# Designing a minibinder against a pentatricopeptide repeat protein

Our target was a pentatricopeptide repeat-containing protein from Halothermothrix orenii.

Target sequence: MYYLLACSYFKLNELEKAEEMFLKVTNLSAYKSKFTLDSFWWLINIYAKTSDKEKKIKYFFKGLKVDPAFYIKYKWPEGAFNKKEEILIYNYFKNIYSEKDYLNVTLYNSLIYLCYRLNKEKEVKDYIEEMKTKYKEELDSYYWEIIFNLWKKRFNKARNIYKEALKKDKNFFKKYTWEEVDDNLLRILKEY

Starting binder: MRIRSLADMSEEEFRSALREVREVLEERGDLSPERIDAVIRALRDMYDYFKENGYPSFDVFID

The two are predicted to dock like this:
Amino acid sequence: MYYLLACSYFKLNELEKAEEMFLKVTNLSAYKSKFTLDSFWWLINIYAKTSDKEKKIKYFFKGLKVDPAFYIKYKWPEGAFNKKEEILIYNYFKNIYSEKDYLNVTLYNSLIYLCYRLNKEKEVKDYIEEMKTKYKEELDSYYWEIIFNLWKKRFNKARNIYKEALKKDKNFFKKYTWEEVDDNLLRILKEY
Amino acid sequence: MRIRSLADMSEEEFRSALREVREVLEERGDLSPERIDAVIRALRDMYDYFKENGYPSFDVFID
């Protein structure tokens, strides 16, 4: 109830009322509740619109404490995080990676995405190869190999990897997001 | 305690919640019926999106 009302206030551009209601949801919801994480996401979007950088970063890291996948599970509007903030987030994940005790698919996805956004080509390639070796049963390495080869303009290679992913799981395309890929490139990927 | 999300809400629970939201918005008196309808439609679209998609392994986008 409070969650949907908060979304309504956001849609009405009544951001202070929306903020108040989302905060109520986080106080009433159980730890790791989807509504708690969704409310953190909405609060971050509110603070991005109102330019409250301190609260934006605060609730972002609160979300990561609840669910390490918080960053990659949600779509962030363009401009939600500036380059300095993306570097801050990258260093957070890099520190976890350096400790080696918390390696998982979610961490690799987060590192690869941030390296891709920060134009760190060598690191993208290296993380994809590590993920591929350690998590052979997961389709995530296929997704990132496609993205990487599209980035490097190796279109035939990207299409071949896409076809292989479809052989493993016919629903591969639906399981991942392609919004950052140009429509023309998506058409090339799907050709027979 | 289990993780709960909008996608875990049944169609009946969601419709009931939408009626409550509509009532709150109508009680304000300062919103046109068209604007209230637009908000309710947006909430319906959001629910349908979450119901269909859930939490895929690399879903970083809503809408």

All structures and effects on binding here are a model's presumably reasonable guesses, with nothing measured.

## Trial 1: L6→Y/R35→Y

So, L6→Y/R35→Y versus the starting binder, our first baseline: the variant was predicted to bind far more weakly. In the binder's opening loop, L6 had rested on the target's F35, whereas tyrosine found no stable partner. Position 35, in the binder's second helix, still met the target's L12. The binder also shifted, so perhaps the rings fitted the old arrangement poorly.

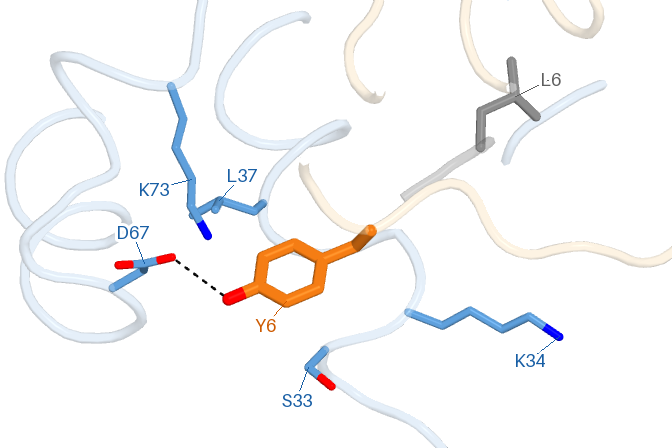
L6→Y near the target's S33, K34 and K73, with the old side chain gray, the new orange and target residues blue. Each close-up shows one of several predicted models, with close polar atoms joined by dashes; only those that persist from model to model count as bonds in the text.

## Trial 2: M9→R/V21→F

If we edited the binder by M9→R/V21→F, the model said, it would bind less strongly. Loop residue M9 had only grazed the target's F35, and arginine made no lasting contact. In the first helix, V21 had touched the target's L4, while phenylalanine reached its M1, L4 and L5. But the binder now sat differently, suggesting that the extra bulk may have displaced it. We kept the baseline.

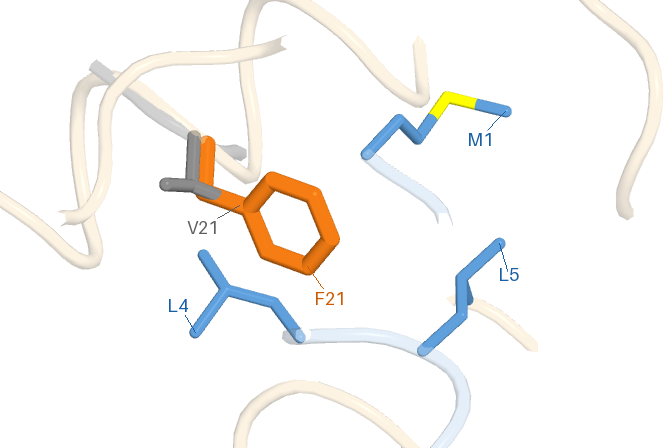
V21→F with the target's M1, L4 and L5.

## Trial 3: L25→M/Y55→L

In our computational screen, L25→M/Y55→L left predicted binding about unchanged. In the first helix, L25 had brushed the target's S8 and L12, and methionine reached its Y9. In the binder's tail, Y55 had lain against the target's K34, K73 and Y74, but leucine scarcely reached K73. The pose shifted and the binder's P56 and F58 found new aromatic partners, possibly offsetting that loss. The baseline stayed.

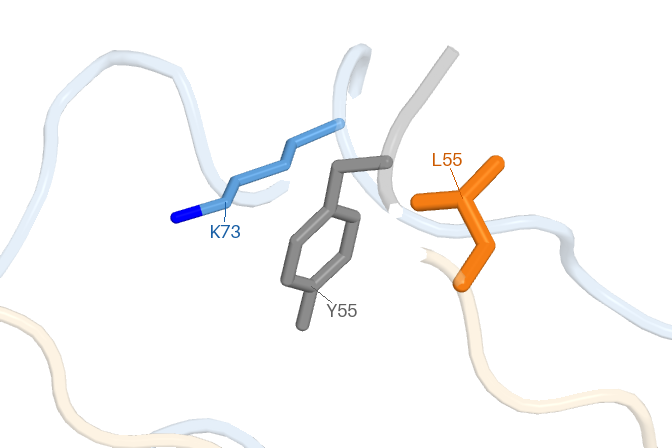
Y55→L beside the target's K73.

## Trial 4: M1→F/S5→F

The M1→F/S5→F variant, modelled with the target, seemed about the same as a binder. The binder's previously unengaged first residue now met the target's Y113 and hydrogen-bonded through its backbone to the target's T177. Its position 5 traded the target's K34 for K73 as the pose moved. New contacts, you see, did not guarantee a gain, and we kept neither replacement.

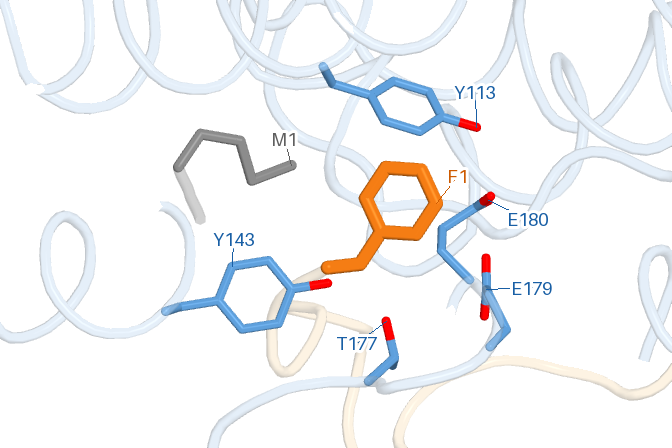
M1→F near the target's Y113, Y143 and T177.

## Trial 5: R28→K/L31→G

Once R28→K/L31→G was made, the predicted interaction was severely undermined. R28, in the first helix, had formed a salt bridge with the target's E14, and the shorter lysine lost it despite keeping the charge. Between the helices, L31 had covered the target's L12, which glycine could not do. The binder shifted, and either loss could have contributed. We discarded the pair.

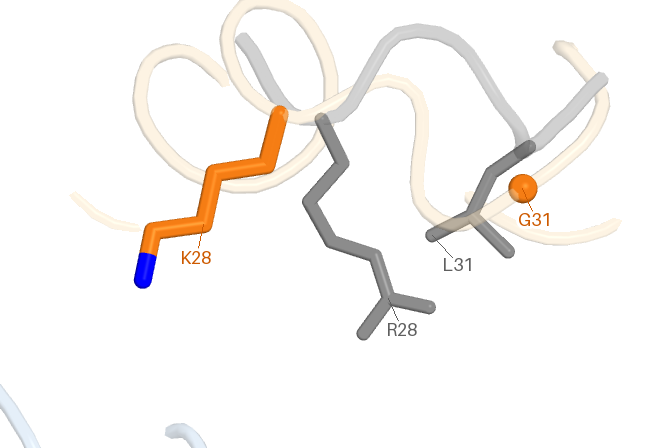
R28→K/L31→G, with no target residue close enough to draw.

## Trial 6: R4→D/F61→L

So, R4→D/F61→L against the baseline: the variant was predicted to bind tighter. R4 had hardly touched the target's K34 and F35. With aspartate there, the binder made backbone-to-backbone hydrogen bonds to both and rested on the target's S33. Removing a positive charge near a lysine may have helped.

At the other end, F61 had lacked a stable contact. Leucine nestled among the target's C7, F10, K11 and W42, with a backbone hydrogen bond to that K11. The pose moved as both ends engaged, and this pair became the new baseline.

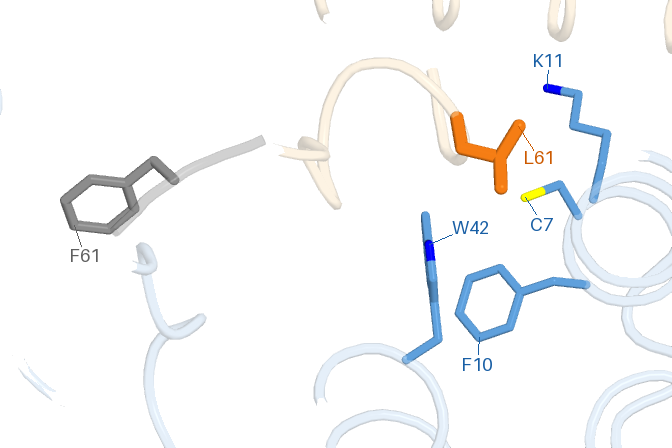
F61→L among the target's C7, F10, K11 and W42.

## Trial 7: A42→D/F58→P

Edited by A42→D/F58→P, the binder was expected to hold the target more strongly. In the second helix, A42 had simply touched the target's K11, and aspartate added a salt bridge. In the tail, F58 had contacted the target's F10, W41, N45 and P77, while proline lay against its K75 and P77. The binder's V60 now reached the target's W41 and K11. Charge pairing and a stiffer tail were both plausible explanations, and we carried both replacements forward.

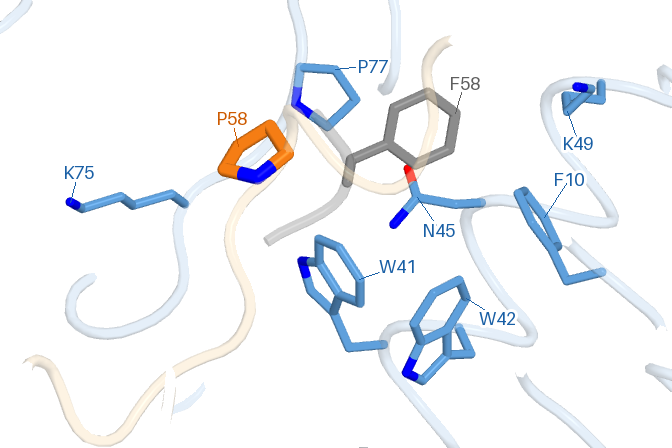
F58→P near the target's F10, W41, K75 and P77.

## Trial 8: V39→L/Y49→E

Our screen predicted that V39→L/Y49→E would weaken binding. Both positions lay in the second helix. V39 had sat against the target's S8 and L12, while leucine met its K11 and L12, and the binder's D42 stopped packing against that lysine. Y49 had hydrogen-bonded to the target's K75, but glutamate found no partner despite its complementary charge. Crowding, the lost bond or both may have mattered. The baseline stood.

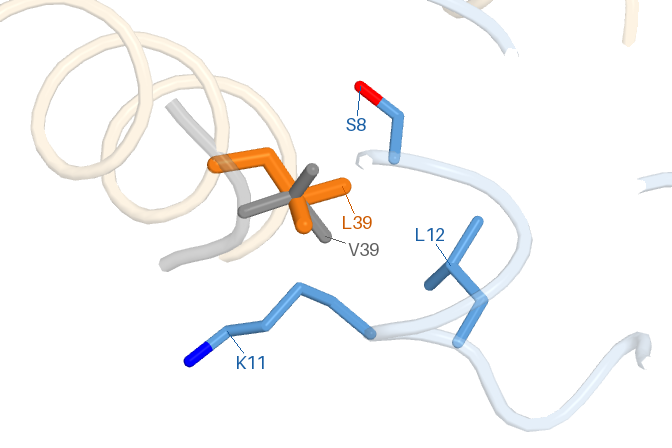
V39→L with the target's S8, K11 and L12.

## Trial 9: Y55→H/P56→V

Modelled in the complex, Y55→H/P56→V appeared to be a weaker binder. In the tail, histidine kept tyrosine's contacts with the target's K34 and Y74, lost its K73 and gained a hydrogen bond to its D38. P56 had lain against the target's W41 and Y74, and valine held neither. Losing proline's rigid ring may have outweighed the new bond. We kept neither replacement.

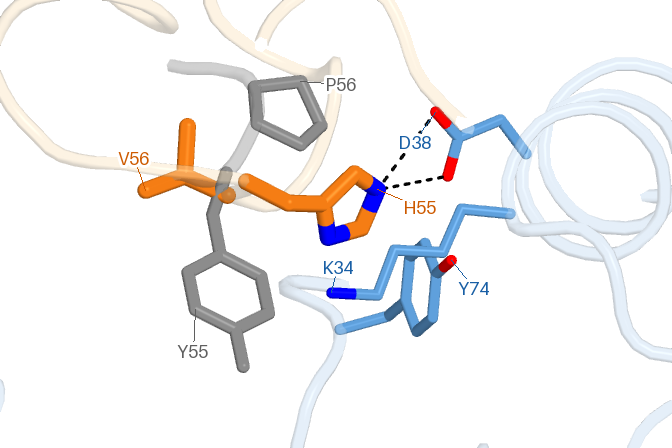
Y55→H/P56→V near the target's K34, D38 and Y74.

## Trial 10: S5→F/L61→F

With S5→F/L61→F in place, the modelled interaction was greatly weakened. S5 had touched the target's K34, but phenylalanine only skimmed its F35, and the binder's D4 lost both backbone bonds as the pose shifted. L61 had by now been contacting the target's F10, W41, W42, N45 and P77. Phenylalanine retained only W42, plus a backbone bond to the target's K11. That hinted again that leucine fitted better, although position 5 could share the blame. The baseline stayed.

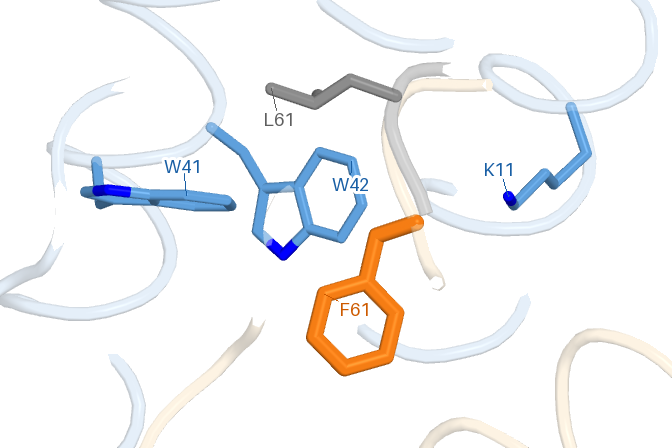
L61→F with the target's K11, W41 and W42.

## Trial 11: L6→R/E20→I

So, L6→R/E20→I versus the baseline: the variant bound more weakly in the model. L6 had lightly touched the target's Y3, L4 and F35, whereas arginine formed a salt bridge with its D38. Position 20, in the first helix, met the target's M1 either way. Meanwhile the binder's I3 left the target's F35, and its D4 lost the backbone bonds. The salt bridge apparently did not repay that disruption, and we dropped the pair.

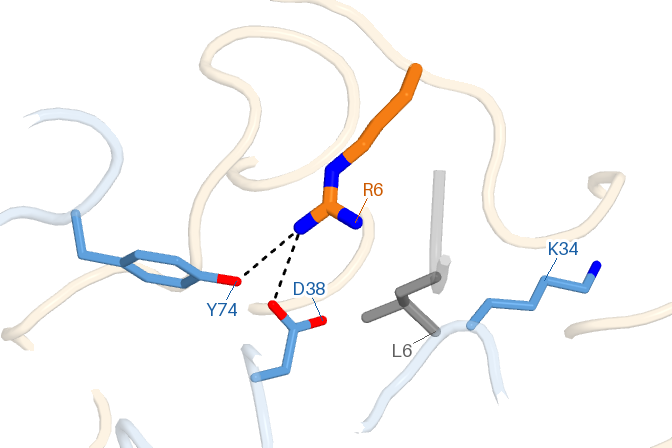
L6→R near the target's K34, D38 and Y74.

## Trial 12: F50→T/V60→I

If given F50→T/V60→I, the binder was predicted to bind about as strongly. F50, late in the second helix, had leaned on the target's K34 and D38, and threonine lost both. V60 had touched the target's W41 and W42 and made a backbone bond to its K11, while isoleucine merely brushed W42. The binder's P56 regained the target's D38, but the contacts did not really explain the small effect. We kept the baseline.

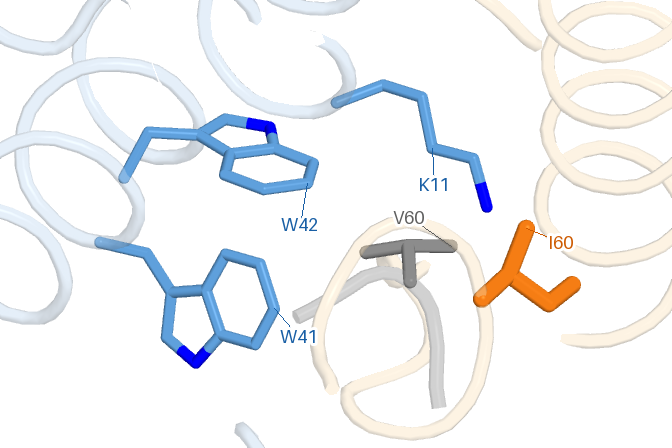
V60→I with the target's K11, W41 and W42.

## Trial 13: F14→L/R28→E

In the computed comparison, F14→L/R28→E weakened binding sharply. F14, in the first helix, had pressed on the target's L4, which leucine hardly reached. Glutamate at binder position 28 exchanged the salt bridge with the target's E14 for one with its K17, also touching and hydrogen-bonding to its Y9. That looked like sensible chemistry, so the lost ring was a suspect, although arginine might also have been needed. Neither replacement was kept.

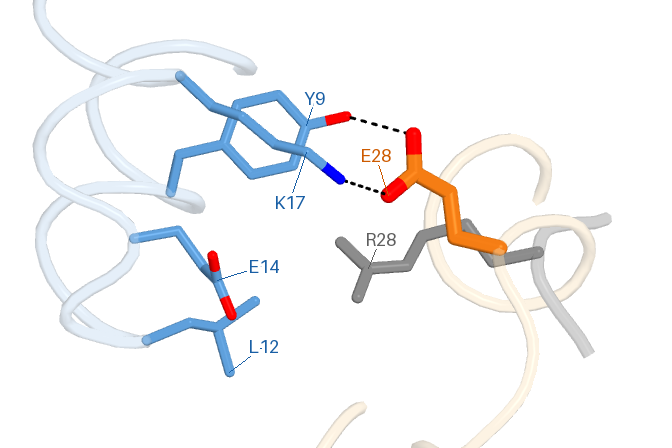
R28→E among the target's Y9, L12, E14 and K17.

## Trial 14: M46→F/F50→Y

The M46→F/F50→Y variant, as modelled, seemed a stronger binder. In the second helix, M46 had contacted the target's C7 and W42, and phenylalanine met its aromatic Y3 and W42. Tyrosine at position 50 kept phenylalanine's contact with the target's D38 and added hydrogen bonds to its K34 and D38. Aromatic packing and a well-placed hydroxyl may both have helped, even as the binder's Y49 lost its bond to the target's K75. This became the baseline.

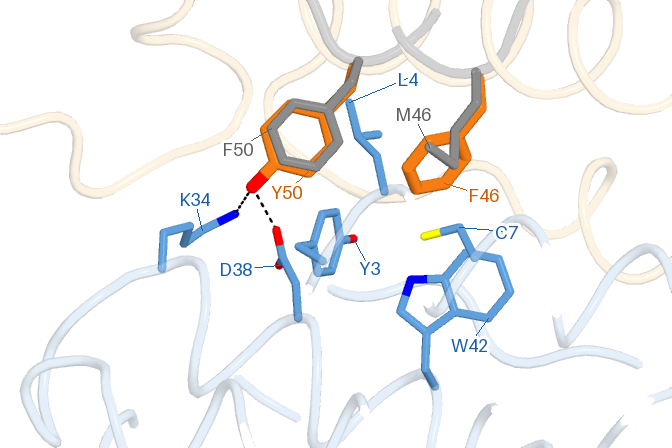
M46→F/F50→Y near the target's Y3, K34, D38 and W42.

## Trial 15: F14→I/P56→Q

After F14→I/P56→Q, the predicted interaction was badly undermined. Isoleucine, like leucine earlier, nearly lost F14's contact with the target's L4. Glutamine gave up P56's contacts with the target's D38, W41 and Y74. Both positions had now appeared repeatedly in weaker variants, suggesting that their rings mattered, though neither was changed alone. The baseline held.

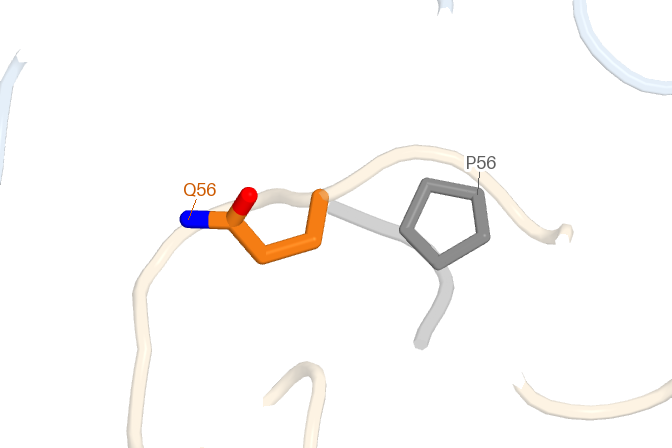
F14→I/P56→Q, with no target residue near enough to show.

## What the predictions favored

The best design came from trial 14 and carried R4→D/A42→D/M46→F/F50→Y/F58→P/F61→L. It was predicted to bind far better than the start, with a confidently modelled interface.

Final binder: MRIDSLADMSEEEFRSALREVREVLEERGDLSPERIDAVIRDLRDFYDYYKENGYPSPDVLID

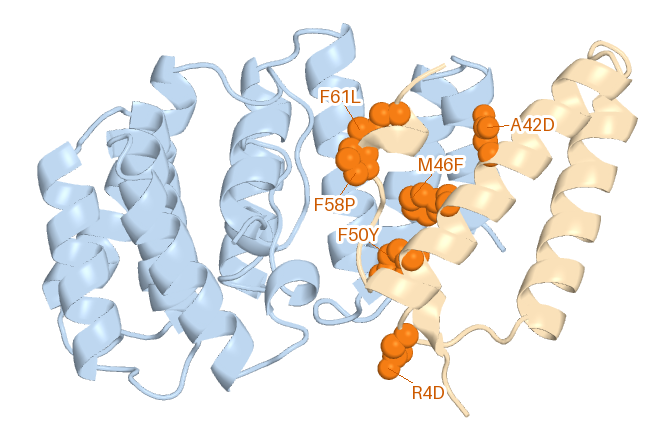
The final complex, with the target pale blue, the binder pale orange and the changed side chains as orange spheres.

Because replacements came in pairs, preferences at single positions remained inferences. The predictions favored hydrophobic cover for the target's L4, L5 and L12, supplied by the binder's F14, V21, V24, L31 and V39, and an aromatic at binder position 46 against the target's Y3 and W42.

For polar contacts, they favored the binder's R28 facing the target's E14, an aspartate at 42 facing its K11, and a tyrosine at 50 bonding to its K34 and D38. At the binder's ends, they favored D4 with its backbone paired to the target's K34 and F35, prolines at 56 and 58, and a leucine at 61 against the target's F10, W41 and W42.

They argued against removing the binder's F14, R28 or P56, enlarging its V21 or V39, restoring phenylalanine at 61, or disturbing its opening loop for the sake of a new salt bridge.